# Substitutions in a nanobody against a NigD-like protein

The target was a NigD-like C-terminal beta sandwich domain-containing protein from Bacteroidia.

Target sequence: MRRNFYLVWALLVVFASGCSMDNEESEYYQYTLGVVEGNSASTFMIFTDGGERLRPVEFQPTNYEIEEGKRVLARYSVIEESDSETYDYSVKLASISNVLTKQIVVANEEVRDTIGNDPVTINWLSIGNGYLNVDFAFWADSEPHYFDLVLDSTKQDKEGFITLNFHHNAKEDIKYMQYSGLISFPLEMLEDDAADSVKLLFTSKKEDNSIFTKELEYKYGEEE

Starting nanobody, numbered sequentially along the chain: QVQLQESGGGLVQAGGSLTLSCAVSGLISSIHTMGWFRQAPGKEREFVAAINWSTGSTYYTDSVKGRFTISRDNAKNTVFLQMNSLKPEDTAVYYCAAIDFSRSRRMRDPNSYGYWGQGTQVTVSS

Folding the sequences together gives this model.
Amino acid sequence: MRRNFYLVWALLVVFASGCSMDNEESEYYQYTLGVVEGNSASTFMIFTDGGERLRPVEFQPTNYEIEEGKRVLARYSVIEESDSETYDYSVKLASISNVLTKQIVVANEEVRDTIGNDPVTINWLSIGNGYLNVDFAFWADSEPHYFDLVLDSTKQDKEGFITLNFHHNAKEDIKYMQYSGLISFPLEMLEDDAADSVKLLFTSKKEDNSIFTKELEYKYGEEE
Amino acid sequence: QVQLQESGGGLVQAGGSLTLSCAVSGLISSIHTMGWFRQAPGKEREFVAAINWSTGSTYYTDSVKGRFTISRDNAKNTVFLQMNSLKPEDTAVYYCAAIDFSRSRRMRDPNSYGYWGQGTQVTVSS
């Protein structure tokens, strides 16, 4: 049976630059990953990967539809620190967009046959809000590409680590231009309730066919 | 999806040793944790030992620490419970169990385990 793969759209993450280049609109701003809390444009918040709640009180007109629980990338500047018990900062929201969220795929024979192993470049990795965030680059032309994070609990590439393999399926597309993407993967399924954290070994195939590796720690227990 | 079969139970004298085996088949890549539980007549099923399949981390109930060792052989898809210095109190039916990645990870809680073997009897004579 053929596995359905999701279309991955490439999200180009531009370097954090100032606002408009006109002198009157220069403002400090920053990017954050987060999760939307609330369903209303007038009351929603962004719970950031840094553990802070942002309340947008000024924003550019957008077509963005507010939806509780959506994984987002937001660009914002701080207006003031809040005295409220419900949020930490009032912010000016310059932009907001959804981040593709995919579940970790458990390996089996069908997955191994269809997942692909085309090269990919890892730009950065982060863990926040119980997500592993993978920012990557790949060569493409016009066909959809698919990216998945795969787990096989029988593989022990390093003692004490959970190995995660990031796979790229280029669908035989031509390597014409380089694109970037950002995908978030929930990590809750990896939690071990007898521990406050688990160690992860992230792997992917590079353009030169060597293996990229990165050790990460997913902390989900109470701080001591 | 995951099938478990215990073996190695039997009658042994106090102070003796016994090795239990659990053959694992089906979708083995989906296993988060393998565990051993035991149930004596008239008692609730109790946690004995567990091993995180990916990391190899092991956990034991206090009454068996230092006497029992859980281990795995990935090539044979088998989990072992080596039981040394056996006591009459260790007499029970021993069950192999598994938590897959889709379930709660409370490894000491039998309700977290979605797959169970048939059980094997261990009897320790005084």

All structures and changes in binding described here were predicted, not measured.

1. The first step changed Ser54 to Pro and Tyr59 to Asn in the binder's CDR2. Ser54 had touched target Gln156 and Ile162, while Tyr59 had hydrogen-bonded to target Asp192 and rested on Ala194. The pair ranked better and became the running best. Pro54 added packing against target Ser153 and may have stiffened the loop, perhaps offsetting the lost Asp192 bond and binder Arg106's lost contacts with target Asp193.

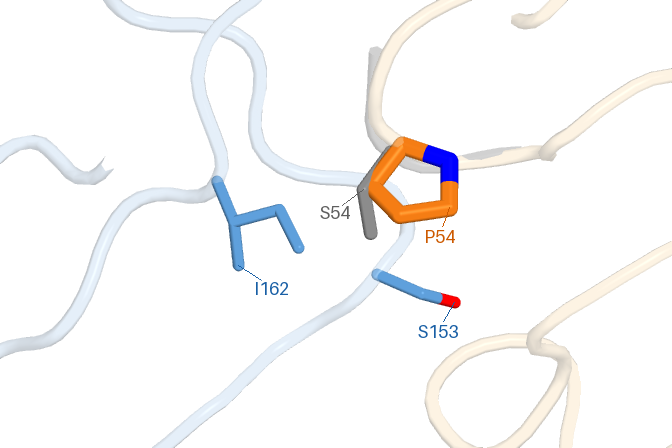
Ser54 to Pro beside target Ser153 and Ile162, with the old side chain gray, the new one orange and target residues blue. Here and below, any dashes link polar atoms that lie close in one sampled model; the description keeps to bonds found in a majority of the models.

2. Ser29 to Ile, Asn52 to Ser and Arg105 to Leu replaced side chains that hydrogen-bonded to target Ala107, Asp192 and Glu188, respectively. The variant ranked far worse and could not be placed reliably on the target. Disturbing polar contacts in all three binding loops was a plausible cause.

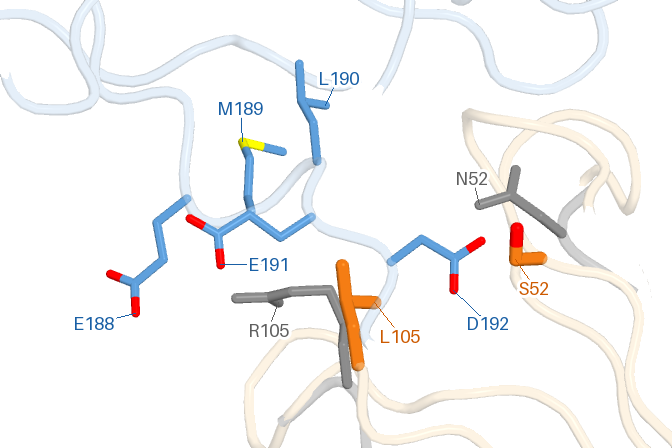
Arg105 to Leu and Asn52 to Ser, overlaid on the earlier pose near target Glu188 through Asp192.

3. Asn59, which lay against target Ala194, was returned to Tyr, and Asp109, which had no stable target contact, became Asn. The modelled interaction got weaker. Tyr59 and Arg106 recovered their bonds to target Asp192 and Asp193, while Pro54 lost its bond to target Gln156. With more gained than lost, the contacts did not explain the result.

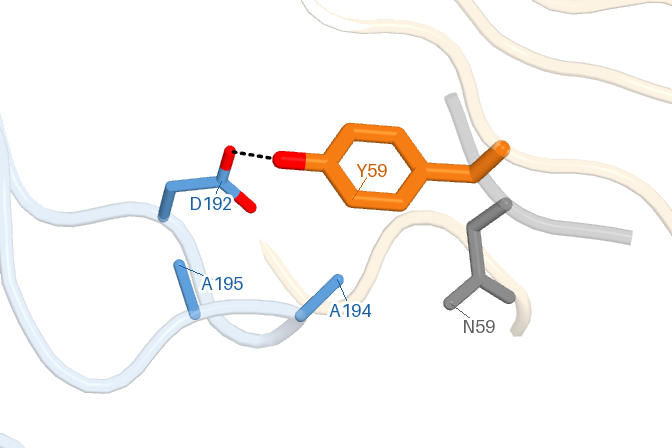
Asn59 to Tyr beside target Asp192, Ala194 and Ala195.

4. This step combined Ser29 to Tyr, Trp53 to Leu and Ser57 to Arg. Ser29 had engaged target Ala107, Asp152 and Ser153, Trp53 had leaned on target Ser153, and Ser57 had grazed target Asp192. The set was computed to be highly unfavorable, with no dependable binding geometry. Altering two neighbors of target Ser153 may have spoiled the fit around that loop.

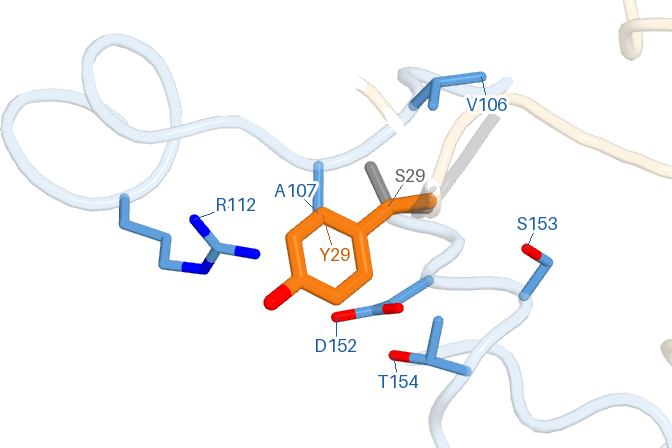
Ser29 to Tyr, overlaid on the earlier pose near target Ala107, Asp152 and Ser153.

5. His32 to Phe, Arg105 to Thr and Met107 to Gly came next. The histidine had bonded to the backbone of target Glu191, the arginine had met Glu188 and Met189, and the methionine had met Asp193 and Ala194. The variant greatly underperformed in silico, and its placement was uncertain. Phenylalanine cannot make histidine's hydrogen bond, and the shorter CDR3 residues probably lacked reach.

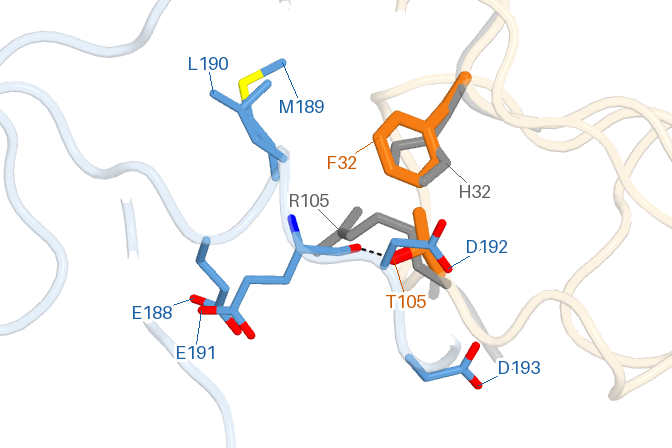
His32 to Phe and Arg105 to Thr beside target Glu188 through Asp193.

6. Thr55 to Tyr was tested alone, at a CDR2 position nestled against target Gly160 and Ile162. It was predicted to be strongly deleterious, and no credible complex emerged. The rigid aromatic ring probably could not fit where the compact threonine had sat.

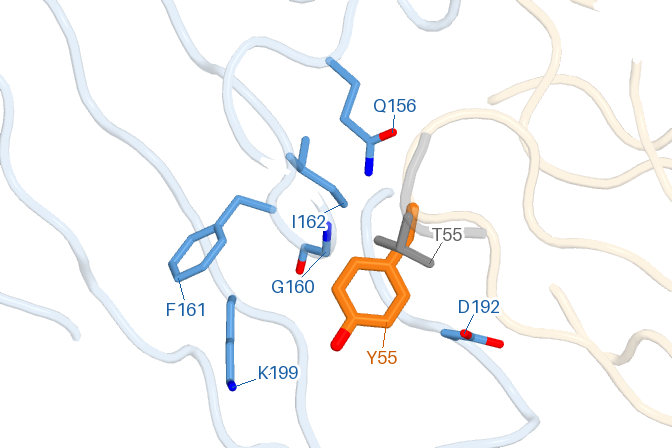
Thr55 to Tyr beside target Gly160, Phe161 and Ile162.

7. Ser29 to Asn, Thr55 to Met and Met107 to Gly altered residues touching target Ala107, Ile162 and Ala194, respectively. The design ranked far worse, without a well-defined orientation. Lost packing at binder positions 55 and 107 may have contributed, but the effects could not be separated.

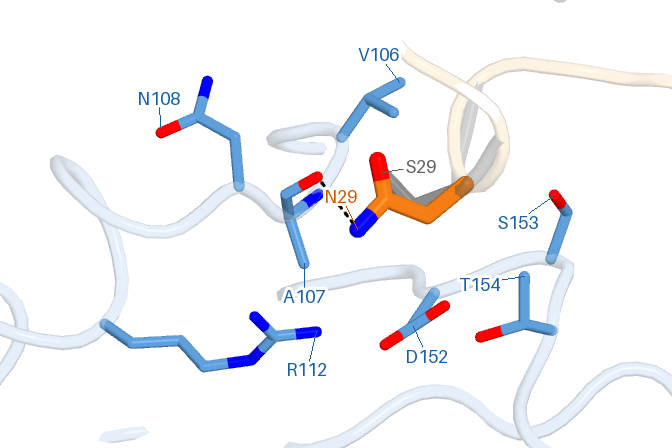
Ser29 to Asn beside target Ala107, Asp152 and Ser153.

8. Ile28 to Arg and Ile31 to Ala in CDR1 accompanied Thr55 to Ser. Both isoleucines had bonded through their backbones to target Ser153, and Ile28 and Thr55 had packed against target Thr154 and Ile162, respectively. The combination was computed to be very unfavorable and gave no trustworthy pose. Although backbone bonds need no particular side chain, the isoleucines may have held the loop in shape to form them.

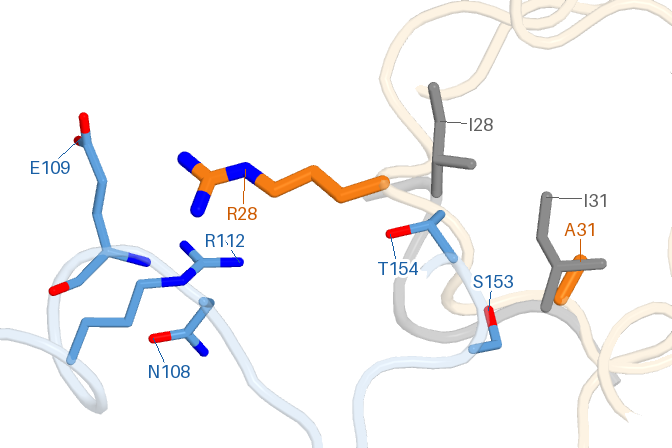
Ile28 to Arg and Ile31 to Ala, overlaid on the earlier pose near target Arg112, Ser153 and Thr154.

9. Met107 to Ile changed a single CDR3 residue, which had rested on target Ala194 and made a backbone bond to Asp193. The modelled interaction got stronger, and this design became the running best. Ile107 kept both contacts and also packed against target Asp192. Binder Arg105 and Arg106 gained contacts with target Asp193, although Pro54 lost its bond to target Gln156. The branched, less flexible side chain likely seated CDR3 better along this acidic loop.

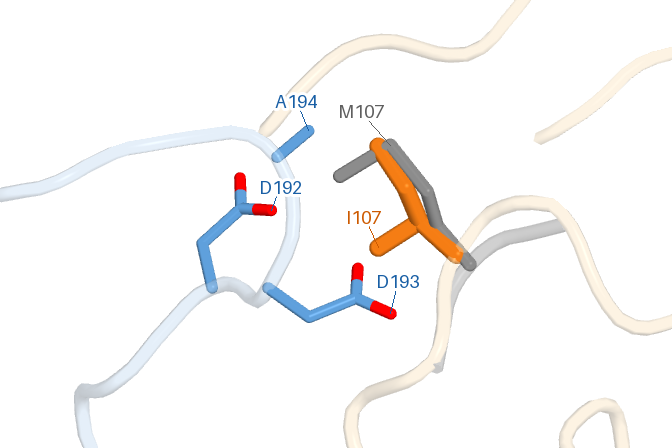
Met107 to Ile beside target Asp192, Asp193 and Ala194.

10. Ile31 to Thr and Thr55 to Ile, at the contacts with target Ser153 and Ile162, were joined by Phe101 to Leu. The phenylalanine had occupied a largely hydrophobic patch of target Val106, Leu151, Ser153, Met189 and Leu190. The variant ranked far worse, and its binding mode was unresolved. Leucine may have underfilled the patch, though it was not tested alone.

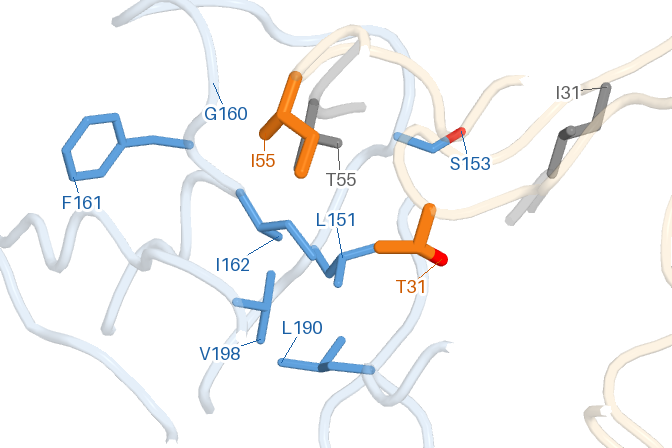
Thr55 to Ile and Ile31 to Thr, overlaid on the earlier pose near target Ser153, Gly160 and Ile162.

11. Ile31, backbone-bonded to target Ser153, became Val, and Thr55, against target Gly160 and Ile162, became Arg. The pair underperformed in silico. Val31 kept the bond, while Arg55 formed a salt bridge with target Asp192, bonded to the Ser197 backbone and touched Gly160 and Val198. These contacts may not have compensated for leaving target Ile162 and immobilizing a long side chain.

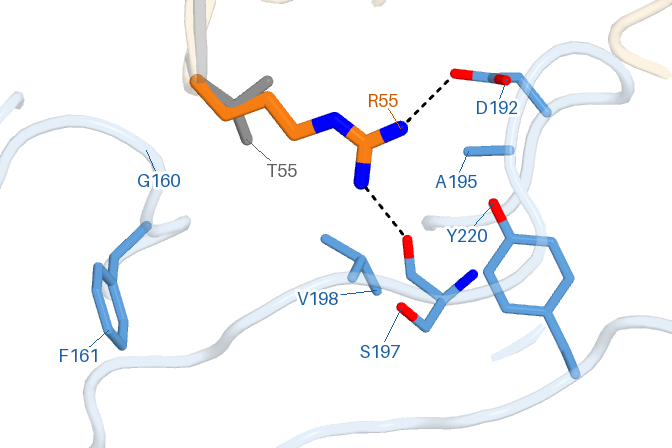
Thr55 to Arg beside target Gly160, Asp192, Ser197 and Val198.

12. Ser29 to Phe was paired with Asn59 to Tyr. The serine had bonded to the backbone of target Ala107, and the asparagine now only brushed Ala194. The modelled interaction became weaker. Phe29 spread over target Ala107, Asn108, Arg112 and Asp152, and Tyr59 lay on target Ala194. This packing was perhaps outweighed by losing the serine's hydroxyl bond and the bond from binder His32 to target Glu191.

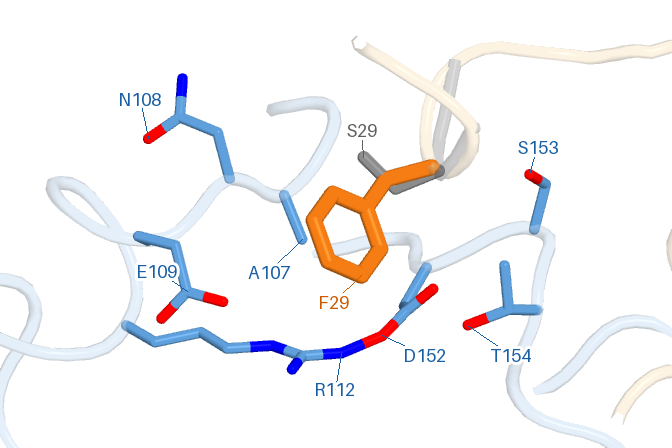
Ser29 to Phe beside target Ala107, Asn108, Arg112 and Asp152.

13. Leu27 to Gln, Ser29 to Asn and Arg106 to Pro replaced residues contacting target Asn108, Ala107 and Asp193, respectively. Together they were predicted to be strongly deleterious. Asn29 kept the backbone bonds to target Ser153, but the Asn108 and Ala107 contacts disappeared. Pro106 scarcely reached target Asp193, and binder Arg105 lost contacts with target Met189 and Asp193, suggesting that both CDR1 and CDR3 had loosened.

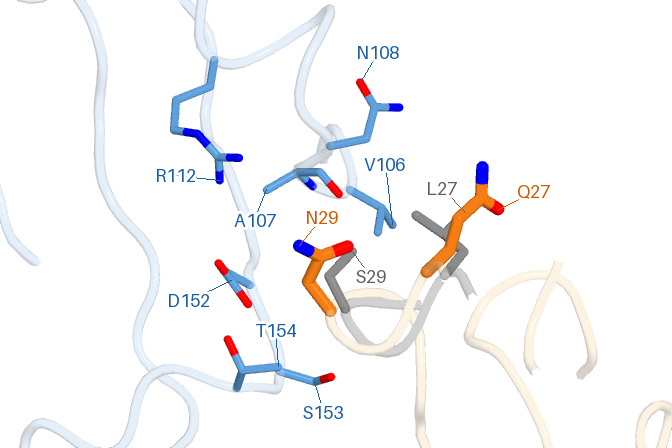
Ser29 to Asn and Leu27 to Gln beside target Ala107, Asn108 and Ser153.

14. Ile28 to Thr, Thr55 to Glu and Arg106 to Leu changed side chains lying against target Thr154, Ile162 and Asp193, respectively. The design ranked far worse, with no convincing arrangement on the target. Adding a negative charge while removing a positive one probably suited this acidic site poorly.

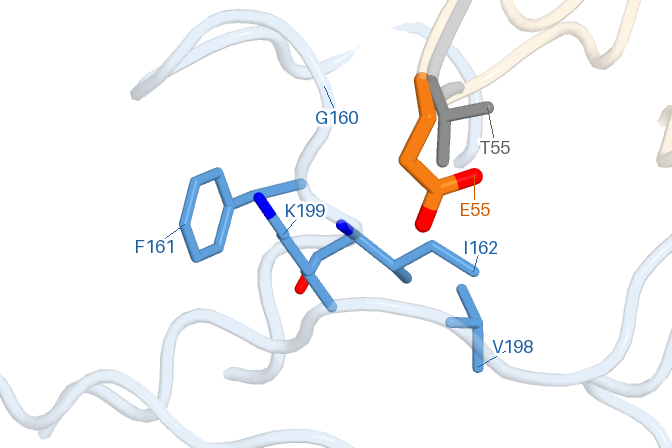
Thr55 to Glu, overlaid on the earlier pose near target Gly160, Ile162 and Val198.

15. Ile31 to Ser and Arg106 to Lys were made together, at the backbone bond to target Ser153 and the packing contact with Asp193. The pair was computed to be highly unfavorable, and the complex was poorly defined. A small polar residue at position 31 may have deprived CDR1 of hydrophobic support.

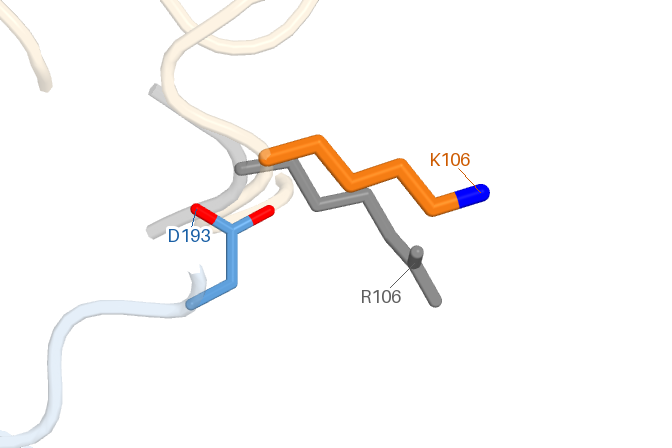
Arg106 to Lys, overlaid on the earlier pose near target Asp193.

16. Ser30 to Ala and Ile99 to Leu were combined with Arg106 to Lys. Ser30 had skimmed target Val106 and Ser153, Ile99 had made no persistent target contact, and Arg106 had rested on target Asp193. The set was predicted to be beneficial and was kept. Contacts were essentially unchanged and did not explain the gain. Lysine's acceptance here pointed to Ser31 as the likelier liability in step 15.

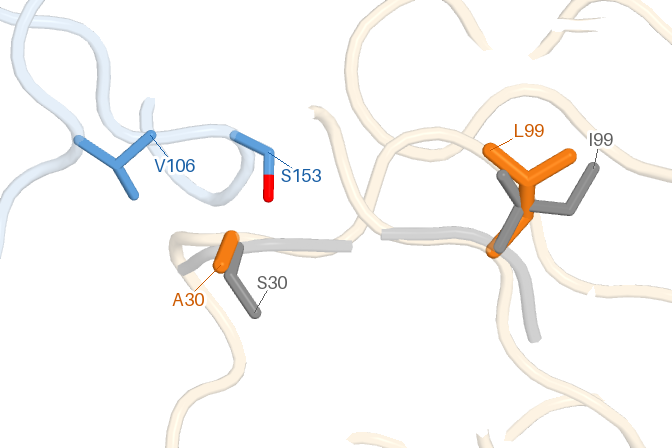
Ser30 to Ala and Ile99 to Leu, with target Val106 and Ser153.

The overall best was the design from step 16, which ranked far better than the start and had a confidently predicted interface. It carried Ser30 to Ala, Ser54 to Pro, Tyr59 to Asn, Ile99 to Leu, Arg106 to Lys and Met107 to Ile.

Final nanobody: QVQLQESGGGLVQAGGSLTLSCAVSGLISAIHTMGWFRQAPGKEREFVAAINWPTGSTNYTDSVKGRFTISRDNAKNTVFLQMNSLKPEDTAVYYCAALDFSRSRKIRDPNSYGYWGQGTQVTVSS

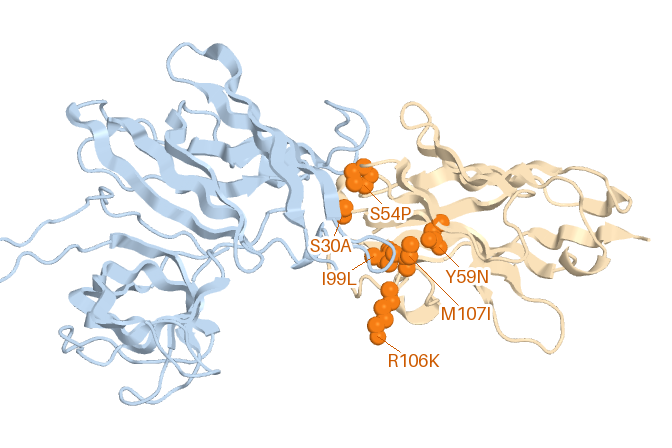
The final complex, with the target pale blue, the binder pale orange and side chains that differ from the start as orange spheres.

The predictions favored a binder whose CDR1 backbone hydrogen-bonded to target Ser153, with isoleucines at positions 28 and 31 and a small hydroxyl side chain at 29 reaching target Ala107. The best design also kept His32 bonded to target Glu191, Trp53 over target Ser153 and Phe101 in the hydrophobic patch, although none of these positions was tested alone. Against target Ile162, compact Pro54 and Thr55 were preferred. Along the target's acidic stretch from Glu188 to Asp193, the predictions favored basic binder residues at 105 and 106 and a branched hydrophobic one at 107, where isoleucine gave the only gain traced to a single substitution.

The models disfavored every design that replaced binder Ser29, Ile31 or Thr55, or removed the positive charge at 105 or 106. Designs that traded the existing fit for an extra salt bridge or broader aromatic packing also ranked worse.